# Minibinder variants against transcription elongation factor GreAB

The target was transcription elongation factor GreAB from Verrucomicrobiota, possibly a single domain of it.

Target sequence: MDKTPLRRAIIGQLQADLDVQTRAALMAREEATHDESRATSKYETHGQEAAYLAGSQAKLAVEIQESIALWNSLPLPDFAPDGVIDIGALVALESRPGRTVWYLLAPRSGGITVGLDGREITLITPQSPLGRQLHGRRIGAVVTLPGRTGAQPHRVTMIE

Starting minibinder: MSKVEELVAQIRWRRQEVADSKNDLISVFKYSQKLAQLKKKLRRQLRKEYGEKAEEIFHKLLQ

Backbone model:
Amino acid sequence: MDKTPLRRAIIGQLQADLDVQTRAALMAREEATHDESRATSKYETHGQEAAYLAGSQAKLAVEIQESIALWNSLPLPDFAPDGVIDIGALVALESRPGRTVWYLLAPRSGGITVGLDGREITLITPQSPLGRQLHGRRIGAVVTLPGRTGAQPHRVTMIE
Amino acid sequence: MSKVEELVAQIRWRRQEVADSKNDLISVFKYSQKLAQLKKKLRRQLRKEYGEKAEEIFHKLLQ
Repeated sequence: MDKTPLRRAIIGQLQADLDVQTRAALMAREEATHDESRATSKYETHGQEAAYLAGSQAKLAVEIQESIALWNSLPLPDFAPDGVIDIGALVALESRPGRTVWYLLAPRSGGITVGLDGREITLITPQSPLGRQLHGRRIGAVVTLPGRTGAQPHRVTMIE
Repeated sequence: MSKVEELVAQIRWRRQEVADSKNDLISVFKYSQKLAQLKKKLRRQLRKEYGEKAEEIFHKLLQ
């Protein structure tokens, strides 16, 4: 499939996340420097905690910027239906008829979820519990995810 | 499987995702958000089932 719309959706979600983290960092920085949070002893740790959060959120924001740059250039190849799951593969997993979940095997930014053409696609990395099960597999492979009745088997039904 | 057991199993899965995501702050953040949501659901369920003992049981289950 042409993955240009998928790339754009991922970058769009990363840009939205950057906006949230930038705003959160500015709010935490404002709280850390606010005279009222520094003035009372029972709130003294609140100001220090806010300063720590501002630094952590700023570092996350920088990493999101770097990830956007990476995603702009990252190859997202097409996969044959009988191909091997590798980085860039869009994979459908079915737990039972009519119950399909979609994943993209990505080198970074696991846990991001995007919508495309009525599908919800979640990014996973090869190092994650699900990614380790999928990497190197083909259509028909059975992997496990947590479900309502414990570890639930899912079958690979499509690779794109 | 009980609702509590389902939530504990899902929490343990998300903990592993966080652990496996070292050096990828975006993944750590996203998986930690999901983990936090599950912990909130577990507290709510335990409060429903055990009342005032819920917080004690929560910490014992997730040691």

All structures and changes in binding described here were computed, not measured.

## N23W

N23W was predicted to loosen the binder's hold on the target compared with the starting design. Asn23, in the loop between the binder's first two helices, had only grazed the target's Glu63. With tryptophan there, the complex could not be modelled reliably, so no contacts were available to explain the loss. The swap was dropped.

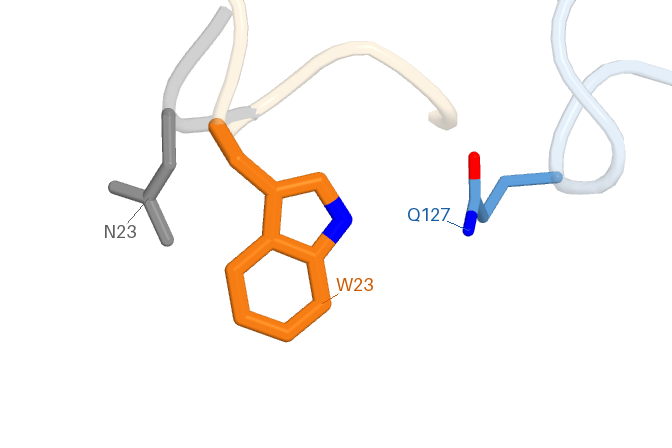
N23W near the target's Gln127, with the old side chain in gray, the new one in orange and target residues in blue. In every panel, a dashed line is a polar contact in that particular model; the discussion ignores those that don't recur across predictions.

## S27A

With S27A, the complex was expected to be about as stable as before. Ser27, in the binder's second helix, had hydrogen-bonded to the backbone of the target's Gly110. Alanine still lay against that glycine but lacked the hydroxyl for the bond. Elsewhere, the binder's Asp24 reached the target's Arg108, while its Leu25 lost a backbone hydrogen bond to the target's Glu63. The starting design was retained.

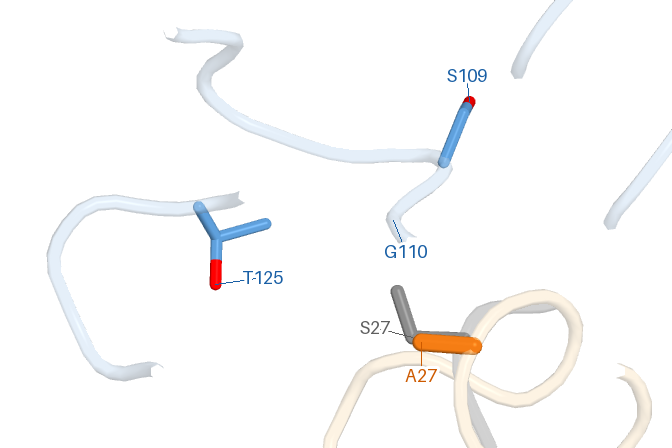
S27A beside the target's Ser109, Gly110 and Thr125.

## I26V and K30H

For predicted binding, I26V with K30H made the binder superior to the starting design. In the second helix, the smaller Val26 kept isoleucine's contacts with the target's Glu63, Ile64 and Ser109 but no longer reached Ile112. His30 replaced lysine's salt bridge to the target's Asp17 with a hydrogen bond and stayed against Gly111 and Ile112.

The binder's Ser27 also gained a hydrogen bond to the backbone of the target's Ser109, and its Asp24 met Arg108, suggesting a closer fit along that target loop. Both swaps were carried forward, with neither earning the credit alone.

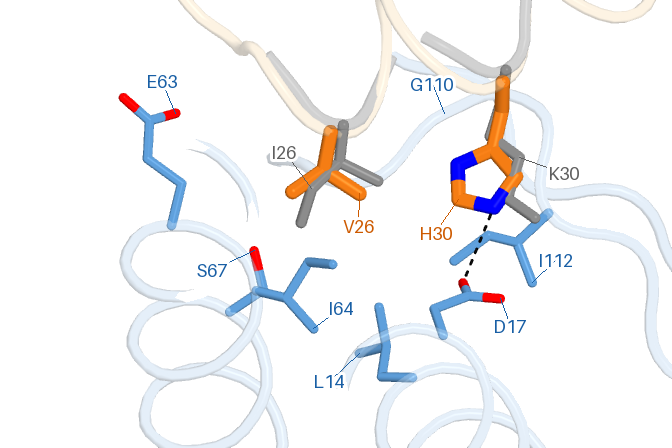
I26V and K30H among the target's Leu14, Asp17, Glu63, Ile64, Ser67, Gly110 and Ile112.

## M1H

M1H left computed binding essentially as it was. At the binder's N-terminus, methionine had rested against the target's Arg148, Thr149 and Gly150, and histidine kept all but the Gly150 contact. A chain end meeting a loop may be too mobile to discriminate between these side chains. Met1 was retained.

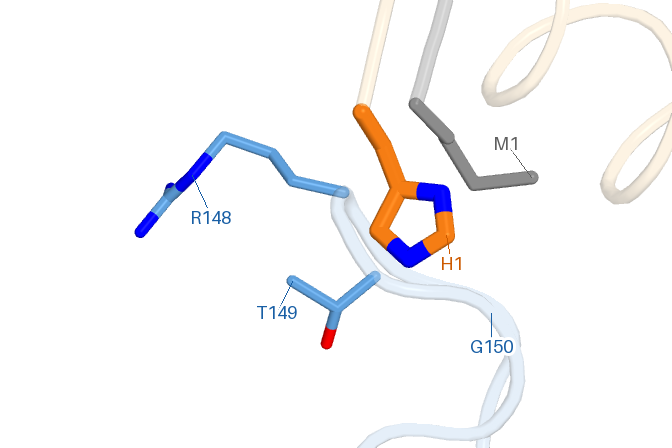
M1H beside the target's Arg148, Thr149 and Gly150.

## V26I

V26I was flagged for a large predicted loss of affinity. Restoring isoleucine, now alongside His30, kept valine's contacts and added the target's Leu14 and Ile112, but the binder's Ser27 lost its hydrogen bond to the backbone of the target's Ser109. The extra carbon may have propped the helix away from that loop. Valine stayed, since with His30 present it was clearly preferred despite touching less of the target.

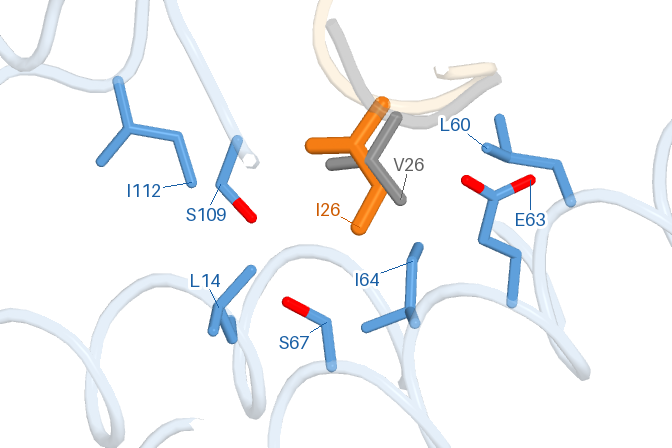
V26I among the target's Leu14, Leu60, Glu63, Ile64, Ser67, Ser109 and Ile112.

## V26W

V26W left the modelled hold on the target far looser than in the best design so far. Valine had fitted against the target's Glu63, Ile64 and Ser109, whereas the tryptophan variant had no dependable placement. Together with the isoleucine result, this suggested a site with little spare room. The swap was discarded.

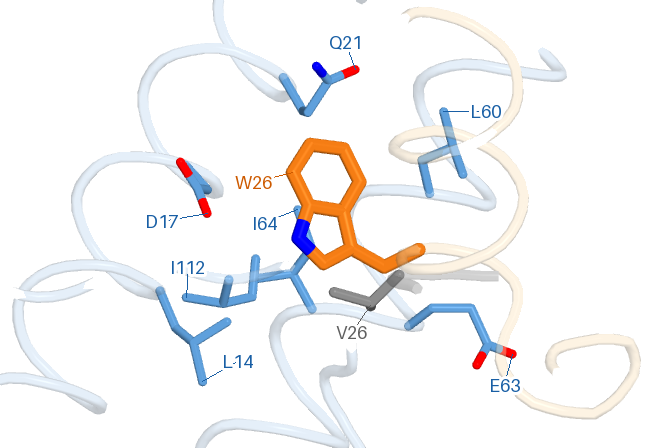
V26W among the target's Leu14, Asp17, Gln21, Leu60, Glu63, Ile64 and Ile112.

## L25E

Once the binder acquired L25E, the complex was predicted to be about as stable as before. Leu25, at the start of the second helix, had covered the target's Lys59, Leu60 and Glu63 and made a backbone hydrogen bond to Glu63. Glutamate kept only a contact with Glu63. That so much could go at no clear cost suggested a peripheral position. The swap was not adopted.

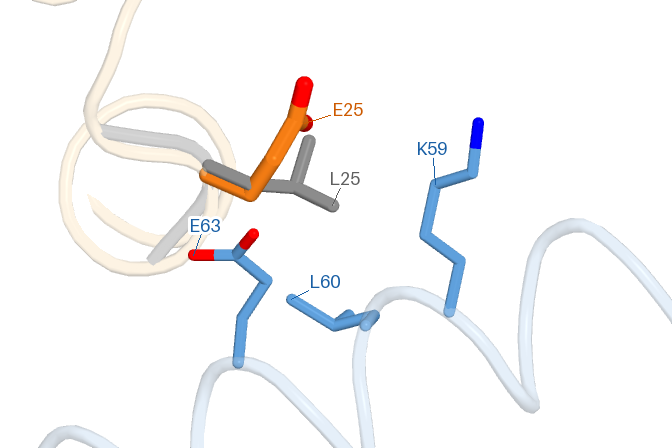
L25E beside the target's Lys59, Leu60 and Glu63.

## K34N

K34N made the binder inferior to the best design so far in predicted binding. Lys34, further along the second helix, had lain against the target's Gly111 and hydrogen-bonded to its backbone. Asparagine only brushed that residue. It can also donate hydrogen bonds, but was probably too short to do so here, and lysine was kept.

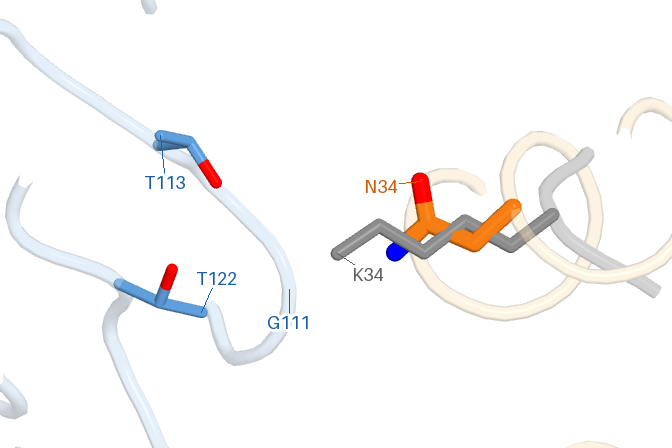
K34N beside the target's Gly111, Thr113 and Thr122.

## N23W with Val26 and His30 present

The computed effect of N23W on this design was to strengthen binding. Asn23 had made no lasting contact, whereas tryptophan spread from the binder's loop across the target's Arg108, Thr125 and Gln127, and the neighboring Asp24 gave up its contact with Arg108. A broad indole ring suits the flat guanidinium and amide groups of such a surface.

The same swap had fared worse in the starting design, so Val26 and His30 may have seated the loop where the ring could be useful. Trp23 was carried forward.

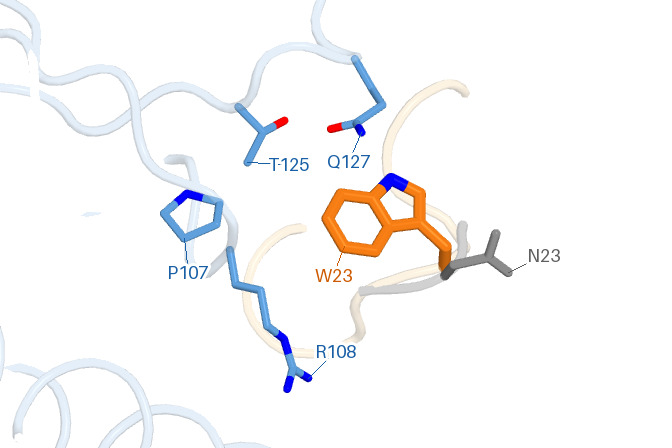
N23W among the target's Pro107, Arg108, Thr125 and Gln127.

## W13F

W13F was flagged as probably neutral for predicted affinity. Trp13, in the binder's first helix, had occupied a hydrophobic patch formed by the target's Pro129, Leu130, Leu145 and Pro146. Phenylalanine reached all but Leu130, and the binder's Gln10 came against Pro146. Either aromatic ring apparently covered the patch adequately. Trp13 remained.

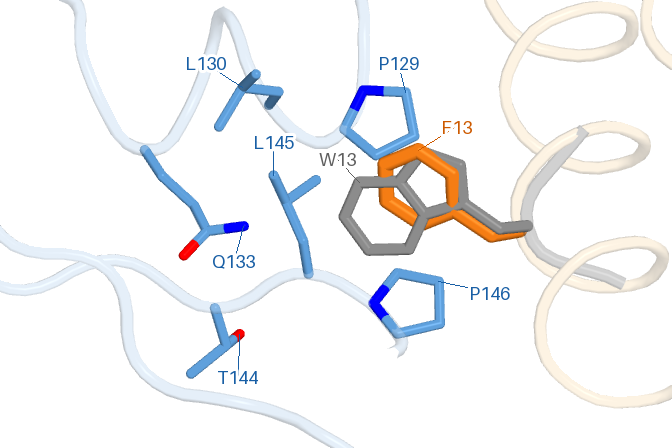
W13F among the target's Pro129, Leu130, Gln133, Thr144, Leu145 and Pro146.

## W13F and L25G

W13F combined with L25G left the predicted hold on the target about as it was. Phe13 again lost only the target's Leu130. Gly25 gave up leucine's packing against the target's Lys59, Leu60 and Glu63 but preserved the backbone hydrogen bond to Glu63. The binder's Gln10 and Asp24 picked up the target's Pro146 and Arg108, respectively.

As W13F alone had been neutral, this supported the inference that the side chain at position 25 contributed little. Neither swap was kept.

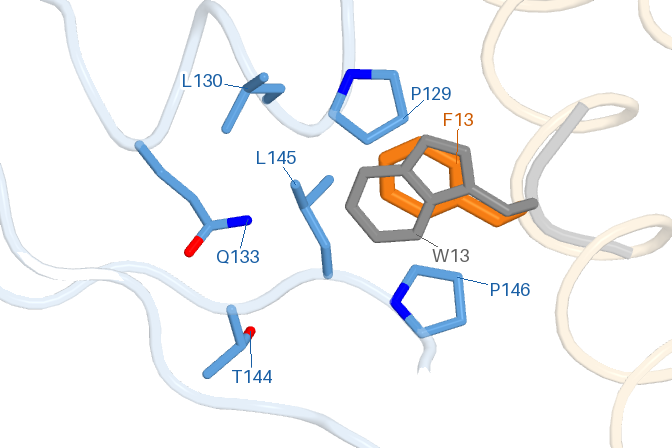
W13F in the variant with L25G, among the target's Pro129, Leu130, Gln133, Thr144, Leu145 and Pro146.

## S27A with Trp23, Val26 and His30 present

With S27A in this design, the modelled complex was about as stable as before. Alanine stayed against the target's Gly110 but lost serine's hydrogen bonds to the Ser109 and Gly110 backbone. The binder's Tyr31 gained a hydrogen bond to the backbone of the target's Gly111, while its Trp23 slipped off Thr125 and Gln127.

Serine was retained, although its hydroxyl seemed dispensable. The bond to Ser109, lost earlier with V26I, may therefore have been a sign of good seating more than a source of it.

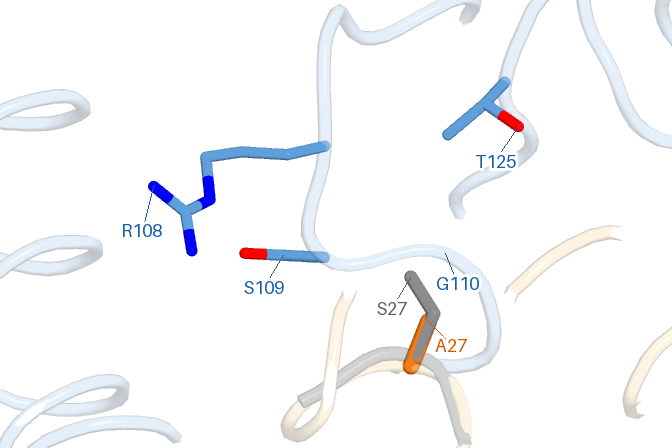
S27A beside the target's Arg108, Ser109, Gly110 and Thr125.

## E6L and A9N

In predicted binding, E6L with A9N made the binder inferior to the best design so far. In the first helix, Leu6 kept glutamate's contact with the target's Arg148 and added Gly147. Asn9 skimmed Gly147 and Gly150, where alanine had made no persistent contact, and the binder's Met1 lost Gly150.

Removing a negative charge near arginine could have hurt, as could asparagine's poorer helix propensity. The two effects could not be separated, and both swaps were dropped.

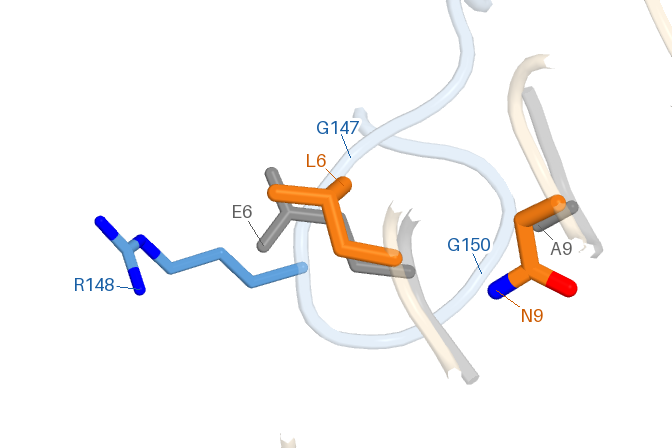
E6L and A9N beside the target's Gly147, Arg148 and Gly150.

## Q10K and F29Y

Together, Q10K and F29Y were predicted to strengthen binding. In the first helix, Lys10 leaned on the target's Pro146, where glutamine had held no lasting contact. In the second, Phe29 had touched the target's Gln21 and Leu60. Tyrosine kept Leu60, added Asp17 and hydrogen-bonded to Gln21.

A hydroxyl-tipped ring plausibly suited this boundary between nonpolar and polar surface, while lysine's aliphatic stem could lie along the proline. Both swaps were carried forward, their separate contributions unknown.

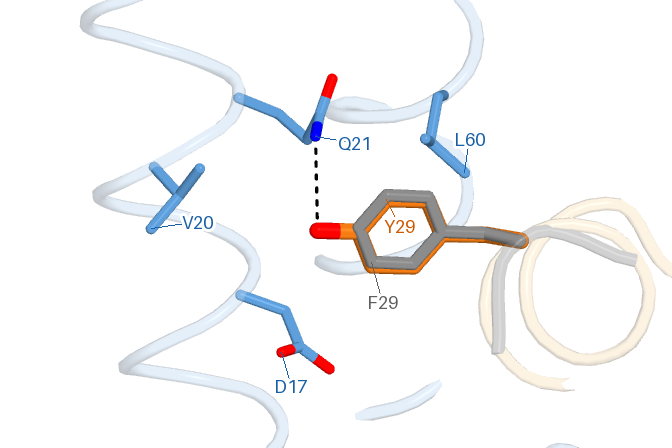
F29Y among the target's Asp17, Val20, Gln21 and Leu60.

## D20Y and K34A

D20Y with K34A was flagged for a large computed loss of affinity. Asp20, in the first helix, had formed a salt bridge with the target's Arg132. Tyrosine hydrogen-bonded to that arginine and lay against it and Pro129, but offered no charge. Ala34 lost lysine's contact with the target's Gly111 and its hydrogen bonds to Gly111 and Thr113.

The binder's Lys10 and Gln16 also came off the target's Pro146 and Pro129, although its Glu6 gained a salt bridge with Arg148. Shortening residue 34 had been unfavorable before, so the loss could not be assigned to Tyr20 alone. Neither swap was kept.

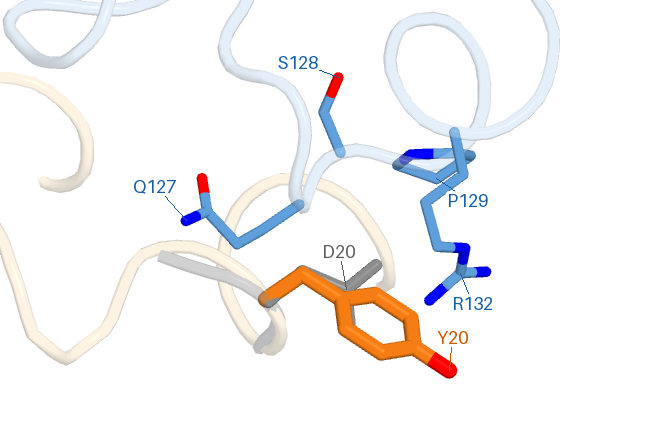
D20Y beside the target's Gln127, Ser128, Pro129 and Arg132.

## Y31W

Y31W tightened the predicted hold on the target relative to the best design so far. Tyr31, in the second helix, had rested on the target's Gly110 and Gly111. Tryptophan kept both and extended to Thr122 and Ile124 on a nearby strand. Glycines leave backbone open to a flat ring, and the larger indole probably buried more nonpolar surface.

Near the N-terminus, the binder's Glu6 gained the target's Gly147, and its Met1 lost Thr149. Trp31 was carried forward.

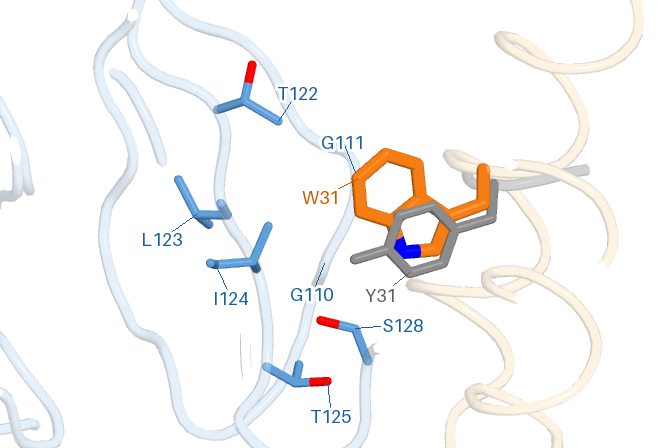
Y31W among the target's Gly110, Gly111, Thr122, Leu123, Ile124, Thr125 and Ser128.

## E6L and D20P

With E6L and D20P, the complex was expected to be far less stable. The binder's Glu6 had touched the target's Gly147 and Arg148, and its Asp20 had paired with Arg132. No trustworthy arrangement emerged for the variant. Proline cannot form that salt bridge and tends to disrupt helices, but Leu6 had also appeared in an earlier unfavorable pair, so the cause remained uncertain. Both swaps were discarded.

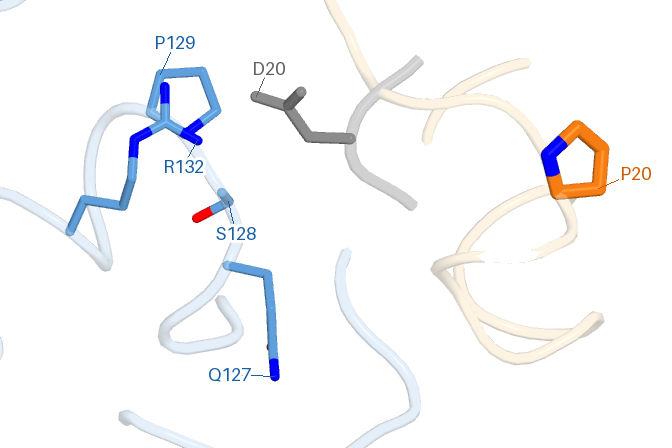
D20P, overlaid on the earlier design's pose, beside the target's Gln127, Ser128, Pro129 and Arg132.

## K34R

K34R made the binder far inferior to the best design so far in modelled binding. Arginine preserved lysine's charge and its hydrogen bond to the target's Thr113, but lost the contact with Gly111. In the binder's loop, Trp23 came off the target's Arg108 and Thr125, and Asp24 lost its salt bridge to Arg108. Met1 regained the target's Thr149.

The bulkier guanidinium may have shifted the binder enough to disturb those distant contacts. Lysine was kept.

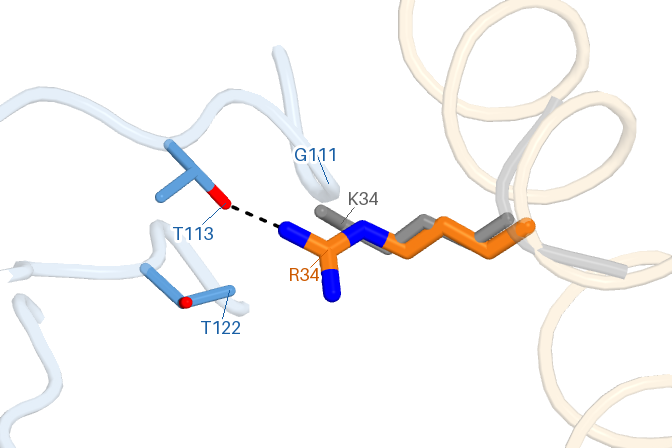
K34R beside the target's Gly111, Thr113 and Thr122.

## V26H and S27N

V26H with S27N was predicted to weaken binding greatly. The binder's Val26 had sat against the target's Glu63, Ile64 and Ser109, with Ser27 bonded to the Ser109 and Gly110 backbone. The variant could not be placed with any confidence. Crowding was a plausible cause, given the other enlargements at position 26, though either swap could have contributed. Neither was adopted.

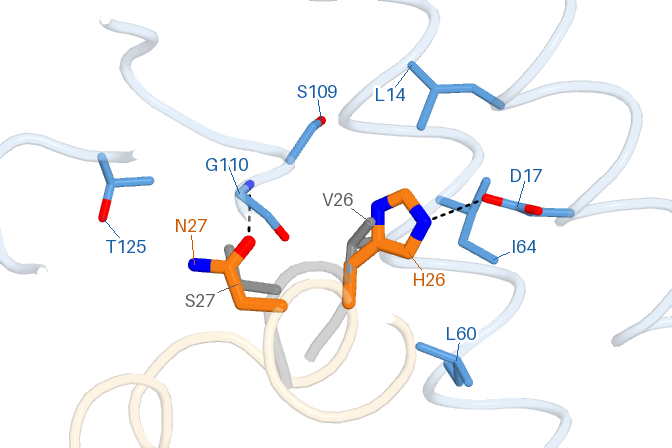
V26H and S27N among the target's Leu14, Asp17, Leu60, Ile64, Ser109, Gly110 and Thr125.

## The final design and the target's preferences

The best design overall carried Q10K, N23W, I26V, F29Y, K30H and Y31W. It was predicted to bind far better than the starting design, with a confidently modelled interface.

Final minibinder: MSKVEELVAKIRWRRQEVADSKWDLVSVYHWSQKLAQLKKKLRRQLRKEYGEKAEEIFHKLLQ

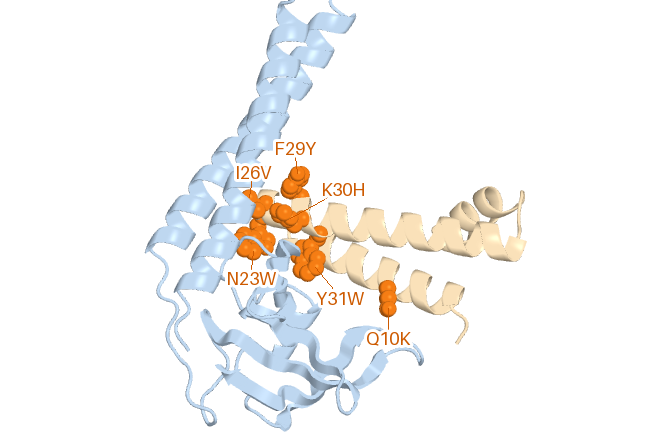
The whole final complex, with the target in pale blue, the binder in pale orange and side chains that differ from the start as orange spheres.

The predictions favored a second helix fitted closely to the target's loop and strand from Ser109 to Thr113. On the binder, that meant a compact valine at 26, a small serine or alanine at 27, tryptophan at 31 reaching the target's Ile124, and lysine at 34. His30 and Tyr29 supplied hydrogen bonds to the target's Asp17 and Gln21, though each arrived as part of a pair. Tryptophan at 23 covered the target's Arg108, Thr125 and Gln127, but helped only once Val26 and His30 were present.

In the first helix, the predictions accepted either tryptophan or phenylalanine at 13, against the target's Pro129, Leu145 and Pro146. They also supported keeping Glu6 near the target's Arg148 and Asp20 opposite its Arg132, although both were changed only alongside other swaps. Binder positions 1 and 25 tolerated the replacements tried.

The changes the models most clearly disfavored were enlarging residue 26 beyond valine and replacing Lys34 with either a shorter side chain or arginine.